How does a small helical protein hold on to a surface where greasy side chains, backbone groups and charges lie side by side? It has to cover the first, find hydrogen-bond partners for the second and accommodate the third. That was the problem posed by our target, an N-acetyltransferase domain-containing protein, and the candidate was a 73-residue minibinder. Every structure and binding outcome here is a prediction, with no affinity measurement behind it.

The target sequence: MKLVAIPIEELDKVWSLIEKDIKNALAYSGQLTDSDFVYETAKQGKFQVWVIWDKDEKITANKYYGVVVTEIIQRKYGKVCHVYIVTGRQMSKWQHLISEVEKFAKEEGCKMMELIARPGWQKVYNNHGYKRTHVVLEKQIKQEDKDVK

The starting binder: MKEVVERARKILKMPGGGNYGSFNELYALLKKLKENPEYYDEYKKLLEELKKKFEKTGSKYFESVYFFFNRFN

Backbone model:
Amino acid sequence: MKLVAIPIEELDKVWSLIEKDIKNALAYSGQLTDSDFVYETAKQGKFQVWVIWDKDEKITANKYYGVVVTEIIQRKYGKVCHVYIVTGRQMSKWQHLISEVEKFAKEEGCKMMELIARPGWQKVYNNHGYKRTHVVLEKQIKQEDKDVK
Amino acid sequence: MKEVVERARKILKMPGGGNYGSFNELYALLKKLKENPEYYDEYKKLLEELKKKFEKTGSKYFESVYFFFNRFN
Repeated sequence: MKLVAIPIEELDKVWSLIEKDIKNALAYSGQLTDSDFVYETAKQGKFQVWVIWDKDEKITANKYYGVVVTEIIQRKYGKVCHVYIVTGRQMSKWQHLISEVEKFAKEEGCKMMELIARPGWQKVYNNHGYKRTHVVLEKQIKQEDKDVK
Repeated sequence: MKEVVERARKILKMPGGGNYGSFNELYALLKKLKENPEYYDEYKKLLEELKKKFEKTGSKYFESVYFFFNRFN
């Protein structure tokens, strides 16, 4: 399996292939964003979209395994590669490709990798040298129904 | 189109593995050449230069460009 960066110009050609997996990943993290946000942010060049393919076959839906979305964030003391989405199928067969995302991050001059993962993924990323430093806690704020007309 | 070839070759001659900007630029330049039958031989030569570049550098950017033109398009 191979990790392939998708050029912005070609995003439209792969979007129907990856969109369902992106939607599934976003459903876990709450309800304030959607796949349209990911698409538009990638078109702006702010997200990098990576696809996992079978390297020995032509790209088809049957040879697509997963999608990774990254963002390079400039902070005061350096760049961070934020892994926003990692999703797909047969992930145990390609999760080791995180090292290739790290190589990309190094080429971009990043000093750190960062991701937000469901708690069950901690062992997987610990095996790749990641350290849990924070948790994300959510609470919905109820808004009064007003005029929907 | 001569300026398209010159720019693509300049990107490939830069040291290192490139960046996200040069990745997207190189892709667009090669696409223009592929779409012009008069430049098919230059396009093929640039693909071989690109292959050598990513084999030498291990660049994920150059490898991804090569993969797209060799397998996706």

In the starting model, the binder's second and fourth helices lay against the target's N-terminal strand and the loop and helix after it, reaching also toward target E100 and E108. Each trial mutated the best design so far, which I will call the reference.

## Trial 1: positions 27 and 57

Y27F+T57Q left computed binding about the same. In helix 2, phenylalanine still covered target P7, E9 and E10, but lacked the hydroxyl that had bonded to E10. In helix 3, the new glutamine only grazed target K103. That hydrogen bond seemed dispensable, at least in this pairing, and the start remained the reference.

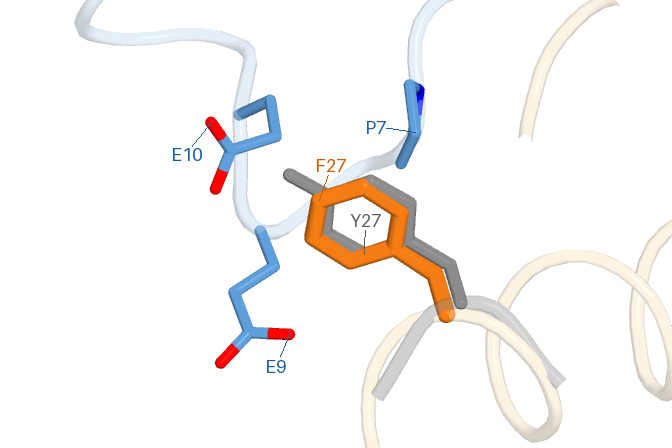
Y27F beside target P7, E9 and E10, with the old side chain gray, the new one orange and target residues blue. In every panel, a dashed line is a polar contact in that particular model; some don't hold up in repeat predictions, and the text doesn't count them.

## Trial 2: position 64

S64I was predicted to weaken binding. The serine, in helix 4, had sat against target V4 and A5 and hydrogen-bonded to the A5 backbone. Isoleucine kept only the V4 contact. A branched hydrocarbon was probably a poor fit so close to the strand's backbone, and it was dropped.

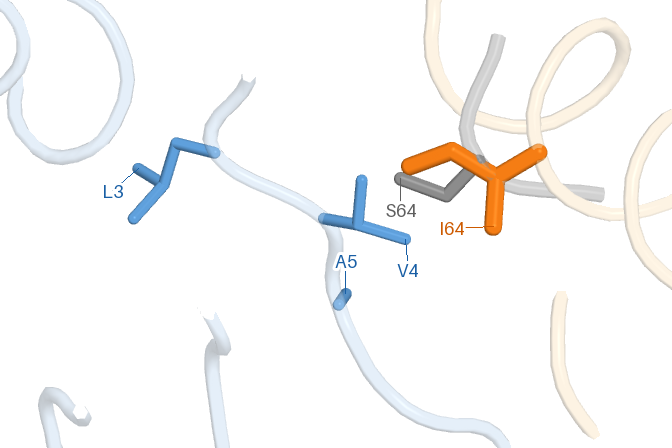
S64I with target L3, V4 and A5.

## Trial 3: position 24

With N24V, computed binding fell sharply. The asparagine in helix 2 had rested on target I8 and bonded to its backbone, a bond that valine's side chain cannot make. The mutant could not be placed reliably on the target, so its contacts were unknown, but the amide may have been an anchor. It stayed.

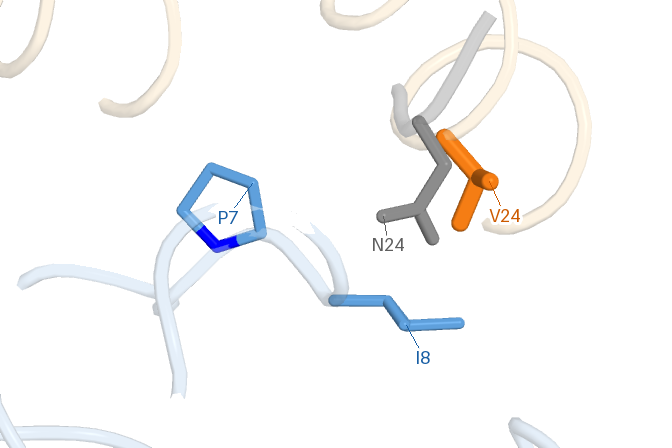
N24V with target P7 and I8.

## Trial 4: positions 44 and 68

K44L+F68M was expected to be a stronger binder, and became the reference. Position 44, in helix 3, had no lasting target contact before or after. In helix 4, methionine touched the same target residues as phenylalanine: V4, I6, P7 and E10. A flexible chain might have fitted better, but the contacts did not explain the gain, and neither mutation was tried alone.

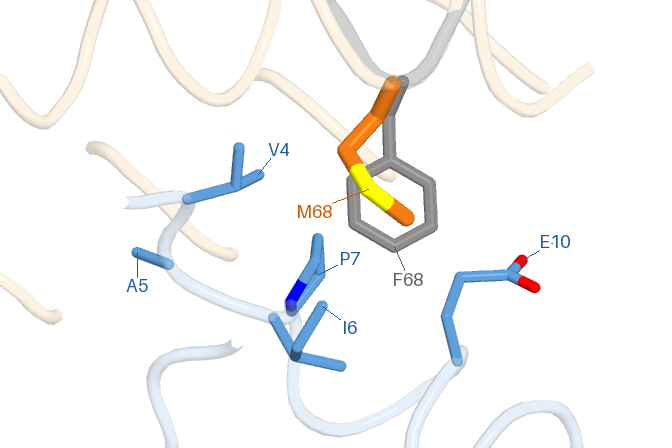
F68M with target V4, A5, I6, P7 and E10.

## Trial 5: position 23

Computed binding went down with F23K. The helix 2 ring had covered target A5, I6 and P7, whereas lysine formed salt bridges with target E107 and E108. Nearby, binder Y20 lost its hold on target I8 and F47. The new charge pairs apparently could not repay the lost nonpolar cover, so phenylalanine was retained.

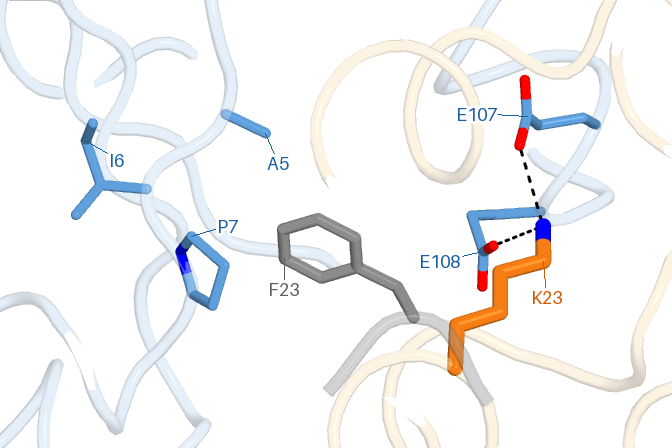
F23K with target A5, I6, P7, E107 and E108.

## Trial 6: position 71

R71Y was predicted to strengthen binding and was carried forward. In the reference, this helix 4 arginine had merely brushed target K55, K58 and I59. Tyrosine made a backbone hydrogen bond with target N62, and binder Y61 gained contact with target W50. Removing a positive charge from among lysines may also have helped.

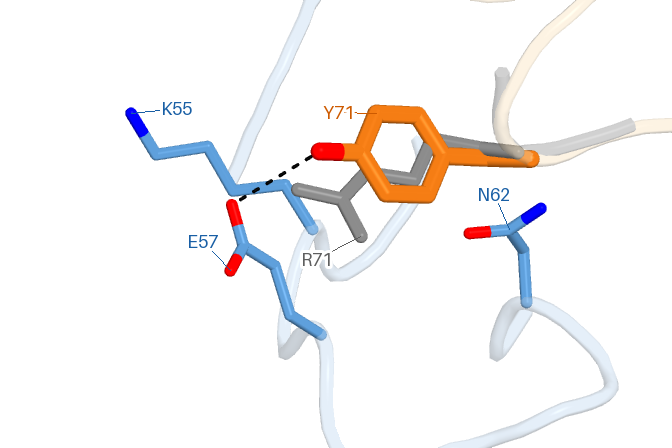
R71Y with target K55, E57 and N62.

## Trial 7: position 20

Y20N made little difference to predicted binding and was not kept. The helix 2 tyrosine had lain against target I8, G45 and Q48 and bonded to the F47 backbone. Asparagine bonded to the G45 backbone instead, keeping the Q48 contact and the backbone bond with target E108. New contacts from binder S59, K60 and Y61 to target E107 may have offset the missing ring.

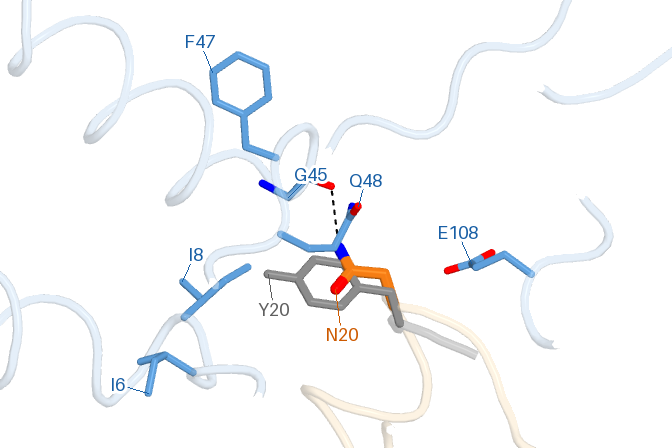
Y20N with target I6, I8, G45, F47, Q48 and E108.

## Trial 8: position 67

Computed binding held roughly level with F67Y. Both rings, in helix 4, touched target K2 and V4. Tyrosine added a hydrogen bond to K2 but gave up target W53 and N62. It looked like an even trade, and the reference stood.

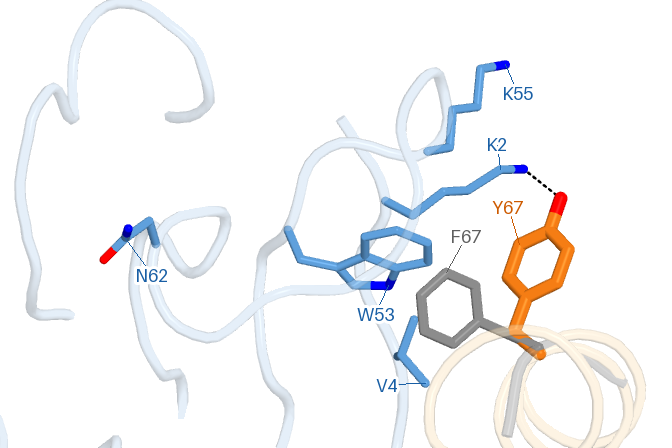
F67Y with target K2, V4, W53, K55 and N62.

## Trial 9: positions 60 and 67

K60I+F67M gave what was expected to be a weaker binder, and was set aside. Isoleucine kept the helix 4 lysine's contacts with target W50, E100 and F104, but lost its salt bridge to E100 and its bond to the target L3 backbone. Methionine at 67 no longer reached target W53 or N62. Either mutation could have been responsible.

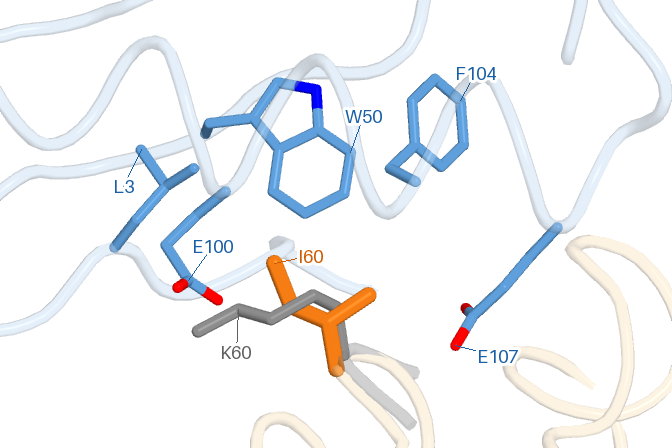
K60I with target L3, W50, E100, F104 and E107.

## Trial 10: position 64

S64T was predicted to weaken binding greatly and was discarded. Threonine still touched target V4 and A5, yet the bond to the A5 backbone vanished even though a hydroxyl remained. As with isoleucine, branching probably crowded the strand, although the contacts did not explain why the penalty was so large.

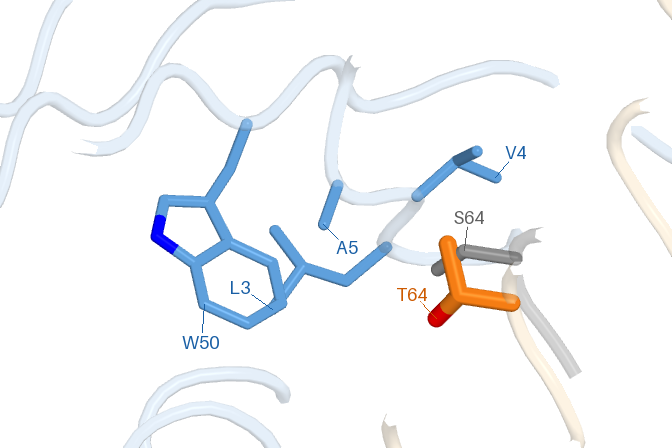
S64T with target L3, V4, A5 and W50.

## Trial 11: positions 31 and 60

For K31Q+K60E, computed binding went down, and neither mutation was kept. Glutamine in helix 2 gave up the lysine's salt bridges to target E9 and E10. Glutamate at 60 set a negative charge beside target E100 and lost target L3, W50 and F104. Both acidic patches plausibly preferred lysine, but the two effects could not be separated.

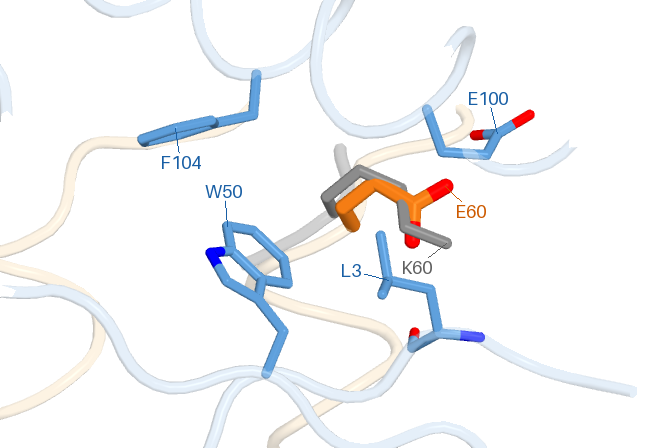
K60E with target L3, W50, E100 and F104.

## Trial 12: position 18

G18I was predicted to strengthen binding, making it the new reference. The loop glycine had made no persistent target contact. Isoleucine formed a backbone hydrogen bond with target E107, which binder S59, K60 and Y61 now engaged as well. Since the bond did not use the new side chain, the benefit may have come from restricting a flexible loop.

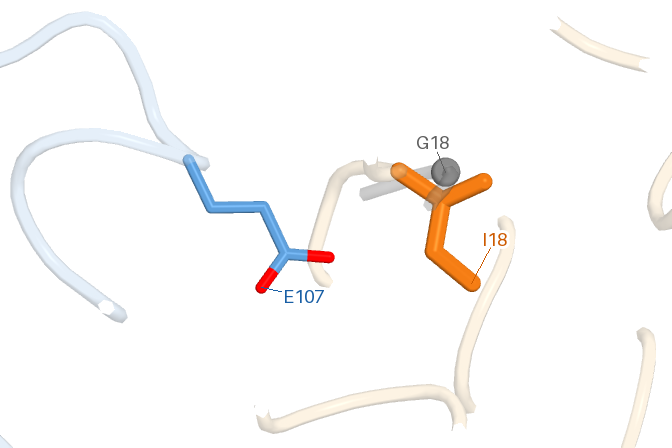
G18I with target E107.

## Trial 13: position 64

A much weaker binder was expected from S64W, so serine stayed. Tryptophan reached further, touching target W50 and F104 and bonding to the L3 backbone in place of A5. Meanwhile, binder I18 lost its bond to target E107, and binder Y20 lost target I8 and F47. The bulky ring probably bought its contacts by displacing the rest of the interface.

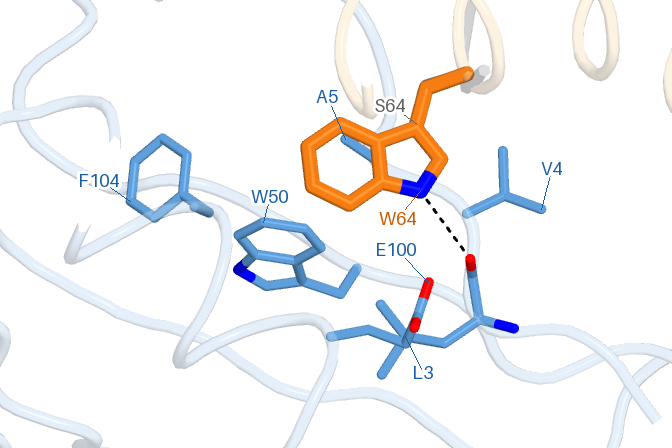
S64W with target L3, V4, A5, W50, E100 and F104.

## Trial 14: position 67

F67Y, tried on the updated reference, again left predicted binding essentially unchanged. Tyrosine gained packing and a hydrogen bond with target K2 and kept V4, but lost W53, which binder Y71 picked up. Either ring seemed acceptable, and phenylalanine remained.

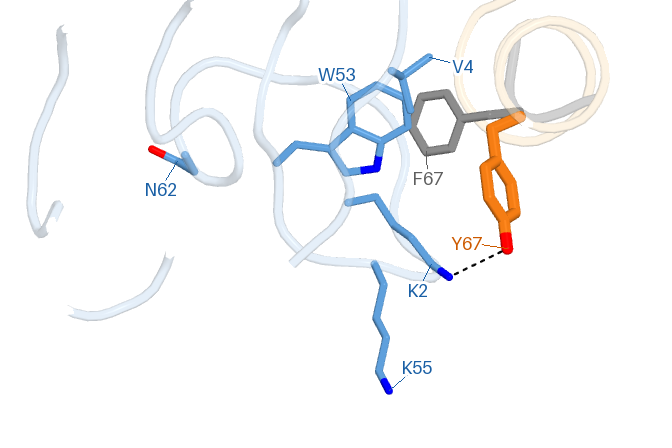
F67Y with target K2, V4, W53, K55 and N62.

## Trial 15: positions 64 and 73

S64H+N73L sent computed binding steeply down and was not adopted. Histidine preserved the bond to the target A5 backbone and added L3 and F104, but binder F23 lost target I6 and binder K60 lost target W50. At the C-terminus, leucine gave up faint contacts with target E10 and K13. Crowding at 64 would fit the other substitutions there, though this pair could not establish it.

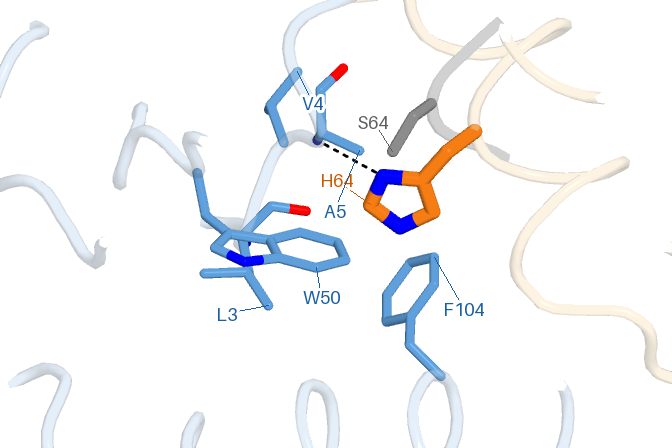
S64H with target L3, V4, A5, W50 and F104.

## Trial 16: position 36

N36S had no appreciable effect on predicted binding, and the reference was unchanged. Neither residue at this loop position held a target contact. Binder Y71 lost its backbone bond with target N62, apparently at little cost.

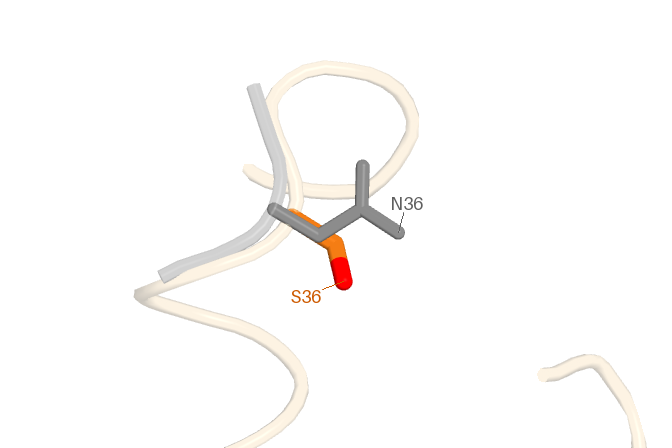
N36S, with no target residue near enough to draw.

## What the target asked for

The best design came from trial 12 and carried G18I+K44L+F68M+R71Y. It was predicted to bind far more strongly than the start, with a confidently modelled interface.

Its sequence: MKEVVERARKILKMPGGINYGSFNELYALLKKLKENPEYYDEYLKLLEELKKKFEKTGSKYFESVYFMFNYFN

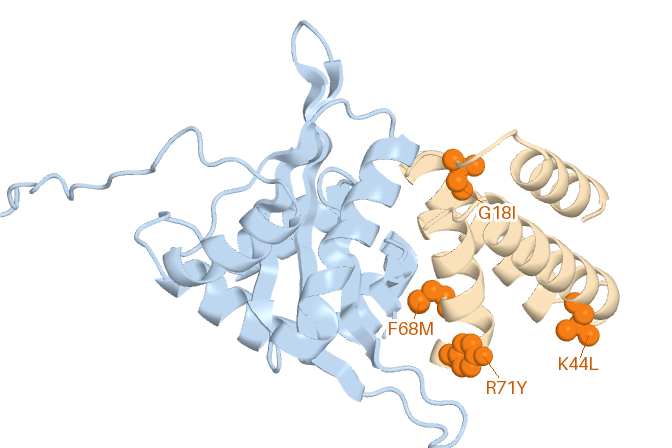
The final complex, with the target pale blue, the binder pale orange and side chains that differ from the start as orange spheres.

The predictions favored nonpolar cover for the target's V4 to P7 stretch, supplied by binder F23, M68 and an aromatic ring at 67. Beside that cover, they favored small polar side chains bonded to the target backbone: binder N24 at target I8, and binder S64 at target A5. Binder lysines 31 and 60 suited target E9, E10 and E100, though the evidence came from paired mutations. Binder Y61 lay against target W50 and F104 but was never varied.

At the edges, the predictions preferred isoleucine at binder position 18 and tyrosine at 71, while positions 20 and 27 tolerated the substitutions tried. They argued against trading the ring at 23 for a charge, losing the amide at 24 and, most consistently, putting anything larger than serine at 64, however many new contacts it offered.